# Substitutions in an antibody Fv against a DUF4248 protein

The target is a DUF4248 domain-containing protein from Bacteroidota.

Target sequence: MMPIIFDDEQLPKVKAYYKYELAEMYCVCTKTFSAWIHMYFEELQQFGYTKHTKLLRPEIVKFLFERLGEP

Starting Fv, with heavy and light chains each numbered sequentially: VH: EVQLVQSGAEVKKPGSSVKVSCKASGYIDSIPILSWVRQAPGQGLEWMGEINNLLDTTYYAQKFQGRVTITADESTSTAYMELSSLRSEDTAVYYCARTVSVRTKALGYWGQGTLVTVSS VL: NFMLTQPHSVSESPGKTVTISCTRSSGSIRSGAVQWYQQRPGSAPTTVIYRNSNRFSGVPDRFSGSIDSSSNSASLTISGLKTEDEADYYCQSYDSSINYLVFGGGTKLTVL

Backbone model:
């Protein structure tokens, strides 16, 4: 298990991310992260989310940080 | 916007068990990762364990291993902590708290606390 | 395994600035982000600072957090002290090697 080094300047911002980028920030694989997103699929549809979405818009990212917790 | 409401105070005899509930409500009523923290009278905060519903894992502090069970019922947005084989030194206020930063394990929303008194 | 050590108590006058330290016993302070919690008498803890220096929602900007690698410590600084700041303060970090949340012993802040 590698140690985590934290810096104030590394606080994740609410902006657009690809799914794989957020998965890396949460330290899980993209398949696992997609499964977490799917738990909120019905709510995310209001933001235009589909199962084919790869780029997550800022409003989706904000929603996920609120529901999952920040990475 | 997030509230964690815990069950009421309990008085227990040594050797018995207690099960404390923690219900999420408000705008965000899911409990992805939740910790239980206790505080004996006049003492500091002591972590007991966490349930991680994202990874389907449960972790317990070694001190409580074998005596504590943490569970969750997602259909009612309620988590539970059960502590068995109670002793007088288990007298404490028991808090649930939601993890708000997944990698740092920062806690963000705390329940009001549940006093458990263990007396003969 | 590491411990977080805080002074037992600190006191300071209203309007002044106080700093509460939190020293990590082994491994780098940077290896686990530091959180700070406030607990007023008779109340549940509330989160003040997370991820070393970020204020939790609703926390006044007179509360700040920092870390110092040379002393292997974190600090909570409260400027413009108010009597309502009188509380116990706990630092916390995560030990990922044993999946354990480490709390400091707590610091009682008295505002006189």

Every structure and outcome here is a computed prediction, not a laboratory measurement.

## Heavy S101Y and light S53K

Heavy S101, in CDR-H3, grazes target E70 and P71, while light S53, in CDR-L2, makes no steady contact. Do tyrosine and lysine here make the binder stickier?

Result: No, it is predicted to be far less sticky. Heavy Y101 rests against target E70 and light K53 brushes target D8, but light Y50 and R51 lose their hydrogen bonds to target E70 and P71. The bulky ring may displace these partners.

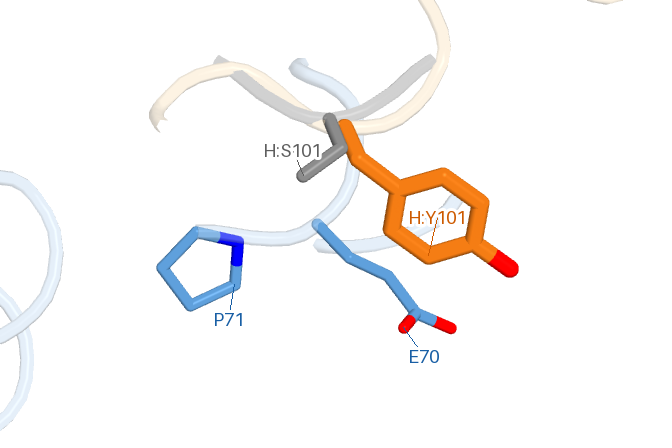
Heavy S101Y near target E70 and P71, with the old side chain gray, the new one orange and target residues blue. Throughout, dashed lines are the polar contacts of just the one model drawn; a bond that most other predictions lack is treated as absent in the text.

## Heavy P32L, heavy R103Y and light G32Y

Heavy P32, in CDR-H1, sits against target L68. Heavy R103 hydrogen-bonds to the target's M25 backbone and contacts its C27 and P71, while light G32 skims target I4 and F6. Would this mutant lose grip?

Result: Yes, its predicted grip loosens greatly. No reliable bound arrangement emerges, so contacts cannot show which substitution is responsible.

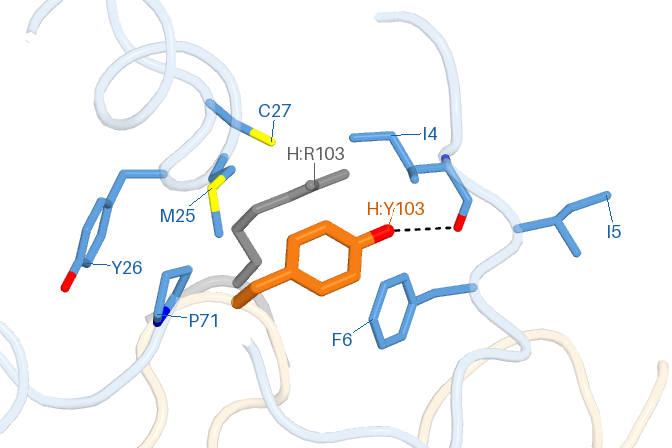
Heavy R103Y with target F6, M25, C27 and P71.

## Heavy Y27W, heavy R103K and light S31A

Heavy Y27 lies against target R67 and hydrogen-bonds to it, heavy R103 meets target M25, C27 and P71, and light S31 grazes target I4 and F6. What's the verdict on these conservative substitutions?

Result: Indifferent, with no real change in predicted binding, so the starting design remains the running best. Heavy W27 contacts target E66 and R67, and light A31 has no steady partner. Heavy K103 keeps target C27 and P71 and forms a salt bridge with target D8. The new contacts may offset the lost hydrogen bonds.

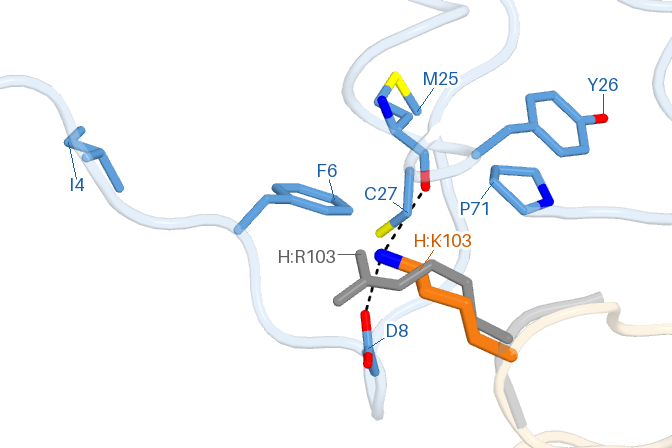
Heavy R103K with target D8, M25, C27 and P71.

## Heavy S30R and heavy R98S

Heavy S30, in CDR-H1, only just reaches target Y40 and R67. Heavy R98, in CDR-H3, hydrogen-bonds to the backbone of target E66 and R67. Would ordering this mutant give me a better binder?

Result: Yes, a better binder is predicted, and it becomes the running best. Heavy R30 lies along target M39 and Y40, hydrogen-bonds to that methionine's backbone and forms a salt bridge with target E43. Heavy S98 has no steady contact. Arginine's long stem and charged tip at heavy 30 probably outweigh that loss, though neither substitution is tested alone.

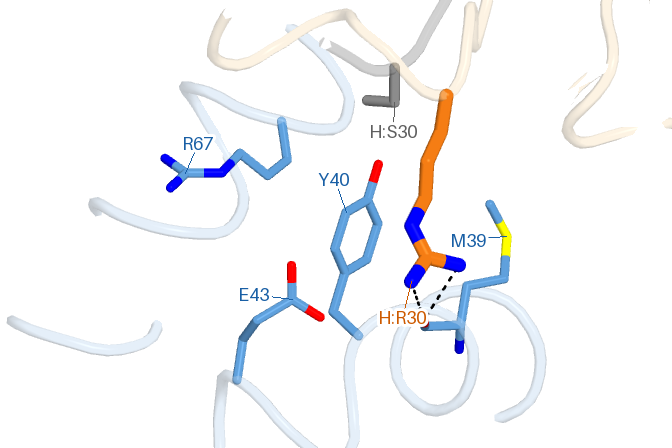
Heavy S30R with target M39, Y40, E43 and R67.

## Light R30G and light N52Q

In the running best, light R30, in CDR-L1, forms a salt bridge with target E9, which light N52 also touches. Do glycine and glutamine make a better binder?

Result: No, a far worse one is predicted. Light G30 only brushes target D7, and light Q52 contacts target D8. Removing a positive charge beside this acidic loop is a likely cost, and heavy R30 also loses its salt bridge.

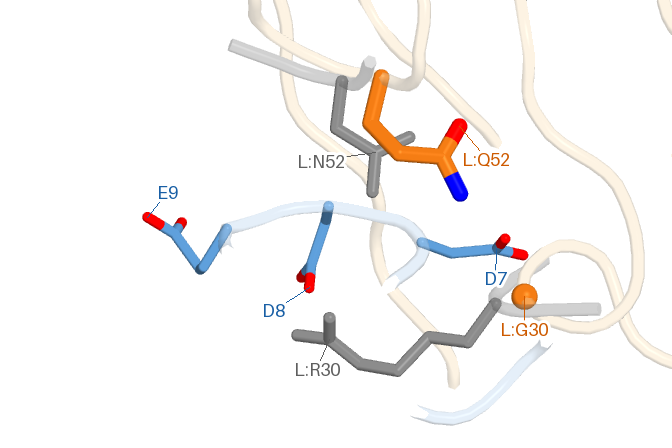
Light N52Q and R30G with target D7, D8 and E9.

## Heavy Y27F, heavy I28G and heavy L55Y

Heavy Y27 now rests on target E66 and R67, heavy I28 has no steady partner, and heavy L55, in CDR-H2, meets target W36. Is this mutant stickier?

Result: No, it is computed to be much less sticky. Heavy Y55 contacts target T32 and W36, but heavy F27 and G28 only graze target R67. Heavy R30 loses its hydrogen bond and salt bridge, and heavy D29 approaches the like-charged target E43. A looser CDR-H1 could explain this.

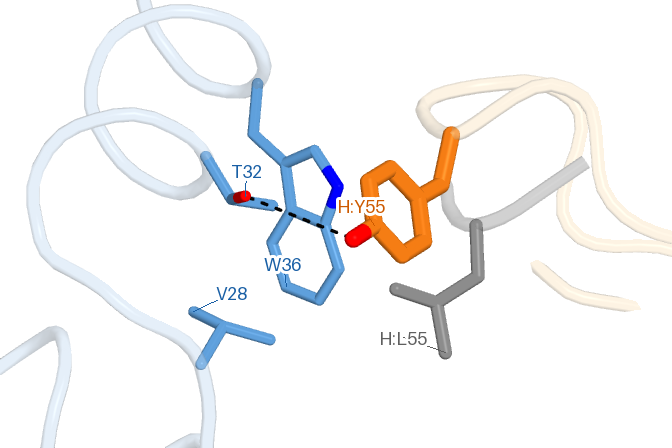
Heavy L55Y with target V28, T32 and W36.

## Heavy P32W and light S53R

Heavy P32 contacts target L68, while light S53 has no lasting contact. Would two larger side chains cost the binder grip?

Result: Yes, its modelled grip loosens. Heavy W32 touches target M39, Y40 and L68 and hydrogen-bonds to the tyrosine, while light R53 bonds to the target's D8 backbone. However, heavy R30 loses its hydrogen bond to target M39 and its contact with target Y40, suggesting that tryptophan competes for the same surface.

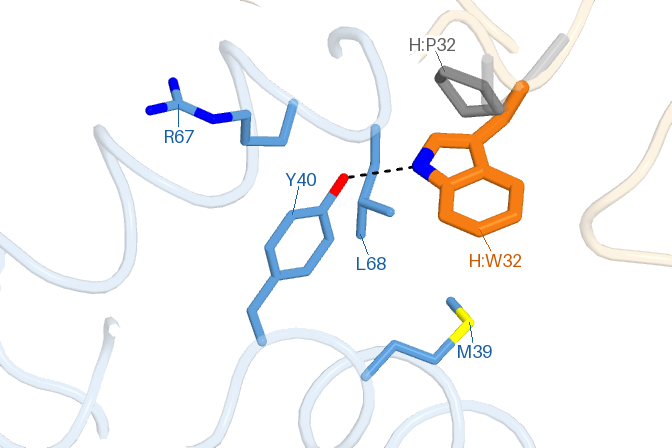
Heavy P32W with target M39, Y40, R67 and L68.

## Heavy R30K, heavy R103G and light G32N

Heavy R30 engages target M39, Y40 and E43. Heavy R103 pairs with target D8 and contacts target C27 and P71, while light G32 has no steady partner. What's the binding verdict?

Result: Unfavorable, with much weaker predicted binding. Heavy K30 preserves most of arginine's interactions, but heavy G103 and light N32 make no steady contact. The binder shifts, and heavy Y27 and L55 lose their packing. Removal of the heavy R103 side chain seems the likeliest cause.

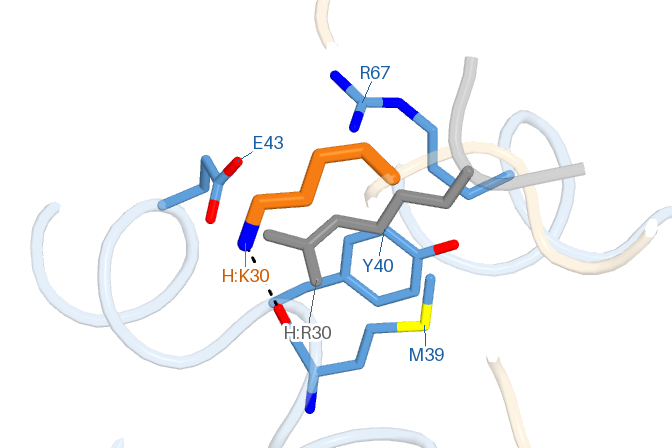
Heavy R30K with target M39, Y40, E43 and R67.

## Heavy S101T and light N54Y

Heavy S101 now hydrogen-bonds to the target's P71 backbone. Light N54, in CDR-L2, bonds to the target's E9 backbone and touches its L11. Would ordering this mutant get me a better binder?

Result: Yes, the prediction is a better binder, and both substitutions join the running best. Light Y54 lies against target Q10 and L11, while heavy T101 only skims target E70. Heavy V102 and R103 gain target G69 and Y26, respectively, but give up other contacts. The broad aromatic ring plausibly helps, though its effect is not isolated.

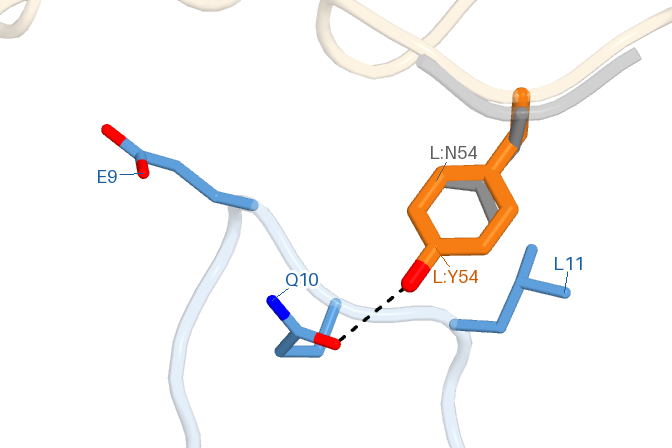
Light N54Y with target E9, Q10 and L11.

## Heavy R30G, heavy V100I and light Y50H

Heavy R30 engages target M39, Y40 and E43, and heavy V100 pairs backbone to backbone with target E70. Light Y50, a framework residue, contacts target L11 and hydrogen-bonds to target E70. Would this mutant lose grip?

Result: Yes, its grip is expected to loosen sharply. The binder cannot be placed with confidence, so its new contacts are unknown. Losing two well-connected side chains at once may be too much.

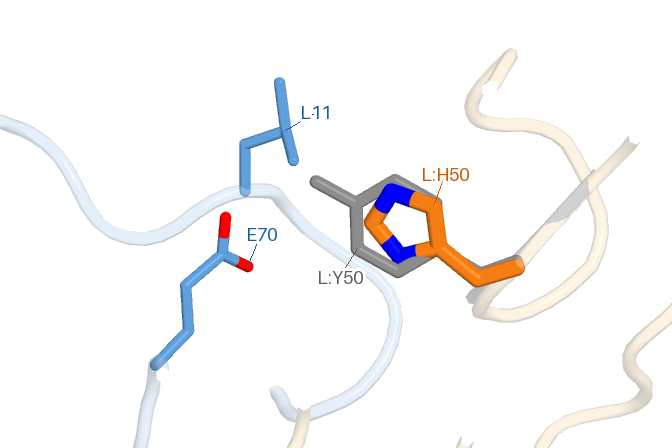
Light Y50H, overlaid on the earlier design's pose, with target L11 and E70.

## Heavy P32V, heavy S98R and light A33I

Heavy P32 rests on target L68, while neither heavy S98 nor light A33, in CDR-L1, steadily touches the target. Do these substitutions make the binder stickier?

Result: Yes, it is predicted to be stickier and becomes the running best. Heavy V32 keeps target L68, the restored heavy R98 hydrogen-bonds to the target's R67 backbone, and light I33 reaches target D8 and E9. Heavy L54 loses target L68. Engaging two idle positions probably helps, but the credit cannot be divided.

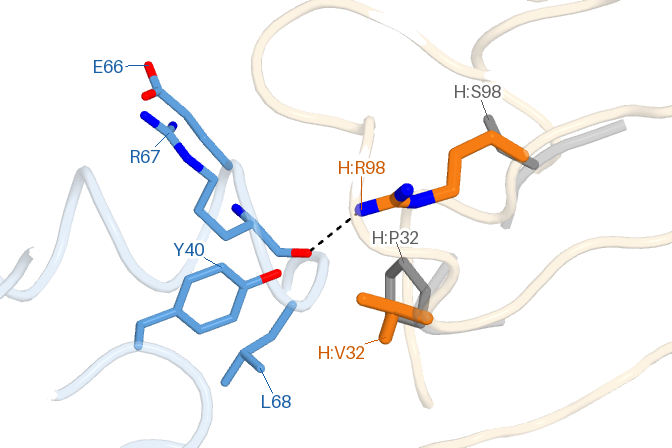
Heavy P32V and S98R with target Y40, E66, R67 and L68.

## Heavy R30F, heavy V100I and light I33A

Heavy R30 holds target M39 and Y40, heavy V100 shares a backbone hydrogen bond with target E70, and light I33 contacts target D8 and E9. Would this mutant's grip slip?

Result: Yes, its computed grip is far looser. Heavy F30 keeps only the packing against target M39, and light A33 loses steady contact, while heavy I100 preserves the backbone bond. Phenylalanine cannot supply arginine's hydrogen bond and alanine lacks isoleucine's reach, so both may contribute.

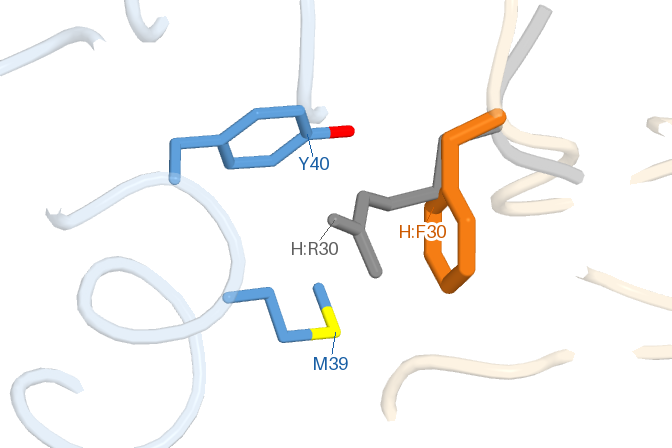
Heavy R30F with target M39 and Y40.

## Heavy L54P and light I33D

Heavy L54, in CDR-H2, nestles against target W36 and M39, and its backbone hydrogen-bonds to the tryptophan. Light I33 lies on target D8 and E9. What's the verdict on proline and aspartate?

Result: Unfavorable, with far weaker modelled binding. Heavy P54 still touches target W36 but loses the hydrogen bond and target M39. Light D33 only grazes target D8. Proline may distort its loop, and the acidic target patch probably repels aspartate.

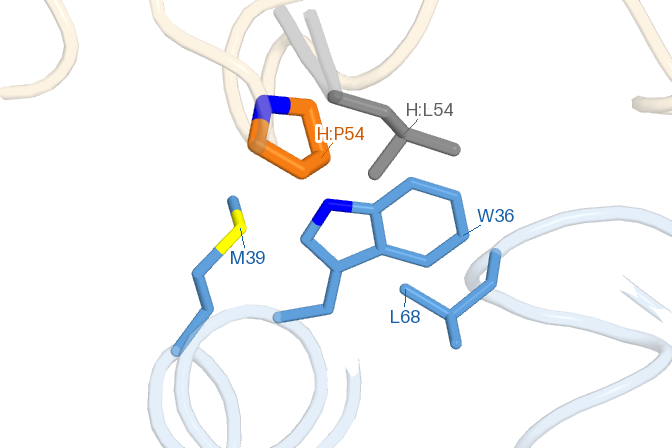
Heavy L54P with target W36, M39 and L68.

## Heavy R30F and heavy T101N

Heavy R30 lies along target M39 and Y40, while heavy T101 scarcely reaches target E70. Would ordering this mutant improve on my binder?

Result: No, a much worse binder is predicted, with no dependable bound structure to explain why. Heavy R30F appears in a second poor mutant, which casts suspicion on it without clearing heavy T101N.

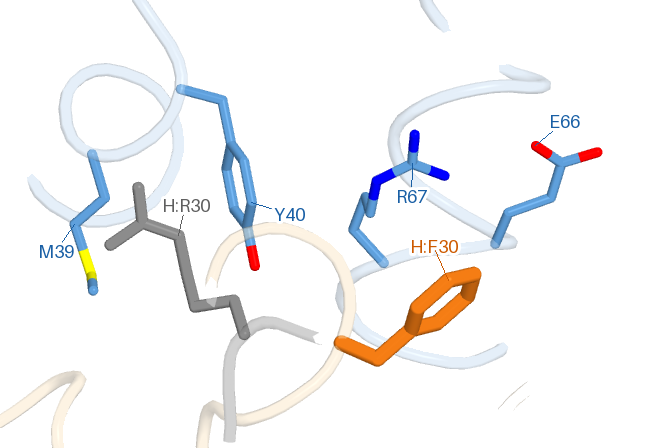
Heavy R30F with target M39, Y40, E66 and R67.

## Heavy R30V and heavy V102N

Heavy R30 contacts target M39 and Y40. Heavy V102, in CDR-H3, sits against target Y26 and G69 and pairs with the target's E70 backbone. Do valine and asparagine make a better binder?

Result: No, a far worse one is expected. Heavy N102 keeps target Y26 and adds hydrogen bonds to the backbone of target L68, G69 and E70, but heavy V30 hardly reaches its former partners. Valine is probably too short, and asparagine's bonds may merely replace those it would make with water.

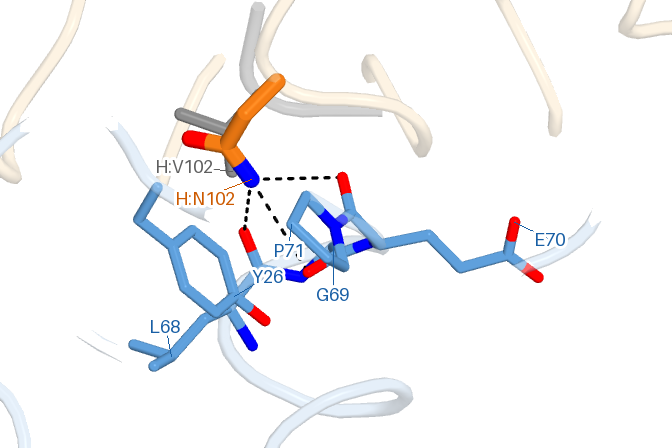
Heavy V102N with target Y26, L68, G69, E70 and P71.

## Heavy L54E and heavy V100K

Heavy L54 rests against target W36 and M39, and heavy V100 holds target E70 through the backbone. Do charged side chains here make the binder stickier?

Result: No, it is predicted to be less sticky, although heavy K100 adds a salt bridge with target E70. Heavy E54 keeps both neighbors but loses the backbone hydrogen bond to target W36. Placing a charge against this hydrophobic patch may cost more than the salt bridge returns.

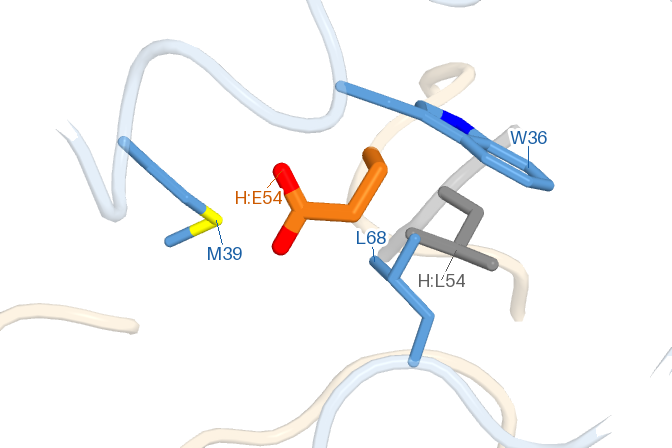
Heavy L54E with target W36, M39 and L68.

## Which design is best overall?

The heavy P32V, heavy S98R and light A33I mutant is best, with far better predicted binding than the start. Altogether it carries heavy S30R, P32V and S101T, plus light A33I and N54Y. Heavy 98 is back to its original arginine.

Final sequence: VH: EVQLVQSGAEVKKPGSSVKVSCKASGYIDRIVILSWVRQAPGQGLEWMGEINNLLDTTYYAQKFQGRVTITADESTSTAYMELSSLRSEDTAVYYCARTVTVRTKALGYWGQGTLVTVSS VL: NFMLTQPHSVSESPGKTVTISCTRSSGSIRSGIVQWYQQRPGSAPTTVIYRNSYRFSGVPDRFSGSIDSSSNSASLTISGLKTEDEADYYCQSYDSSINYLVFGGGTKLTVL

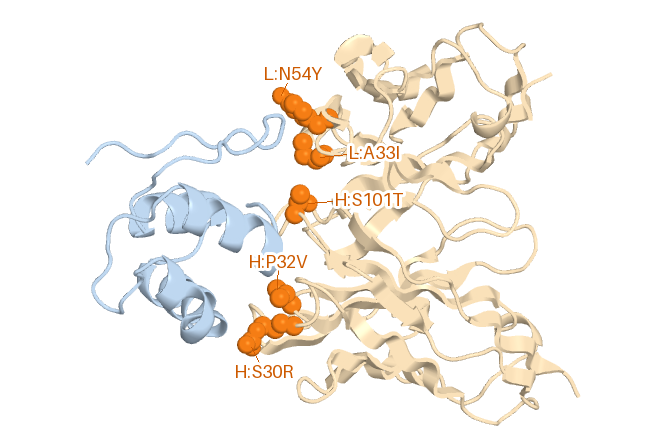
The whole final complex, with the target pale blue, the binder pale orange and side chains that differ from the start as orange spheres.

## What does this target want from a binder?

Because substitutions come in groups, each position's preference is an inference. On the target's helices, the predictions favor a long, positive hydrogen-bond donor at heavy 30 for target M39 and Y40, a compact hydrophobic residue at heavy 32 for target L68, and leucine at heavy 54 for target W36 and M39. Heavy Y27 and R98 add packing and a hydrogen bond at target R67.

At the target's tail, they favor keeping the backbone bonds from heavy V100 and V102 to target E70, supported by light Y50 and R51. Around target D8 to L11, they favor positive side chains at heavy 103 and light 30, isoleucine at light 33 and tyrosine at light 54.

The predictions disfavor mutants that strip those positive side chains, put large rings at heavy 32 or 101, introduce proline or glutamate at heavy 54, or add acid beside target D8 and E9. New contacts tend not to pay when established ones are lost.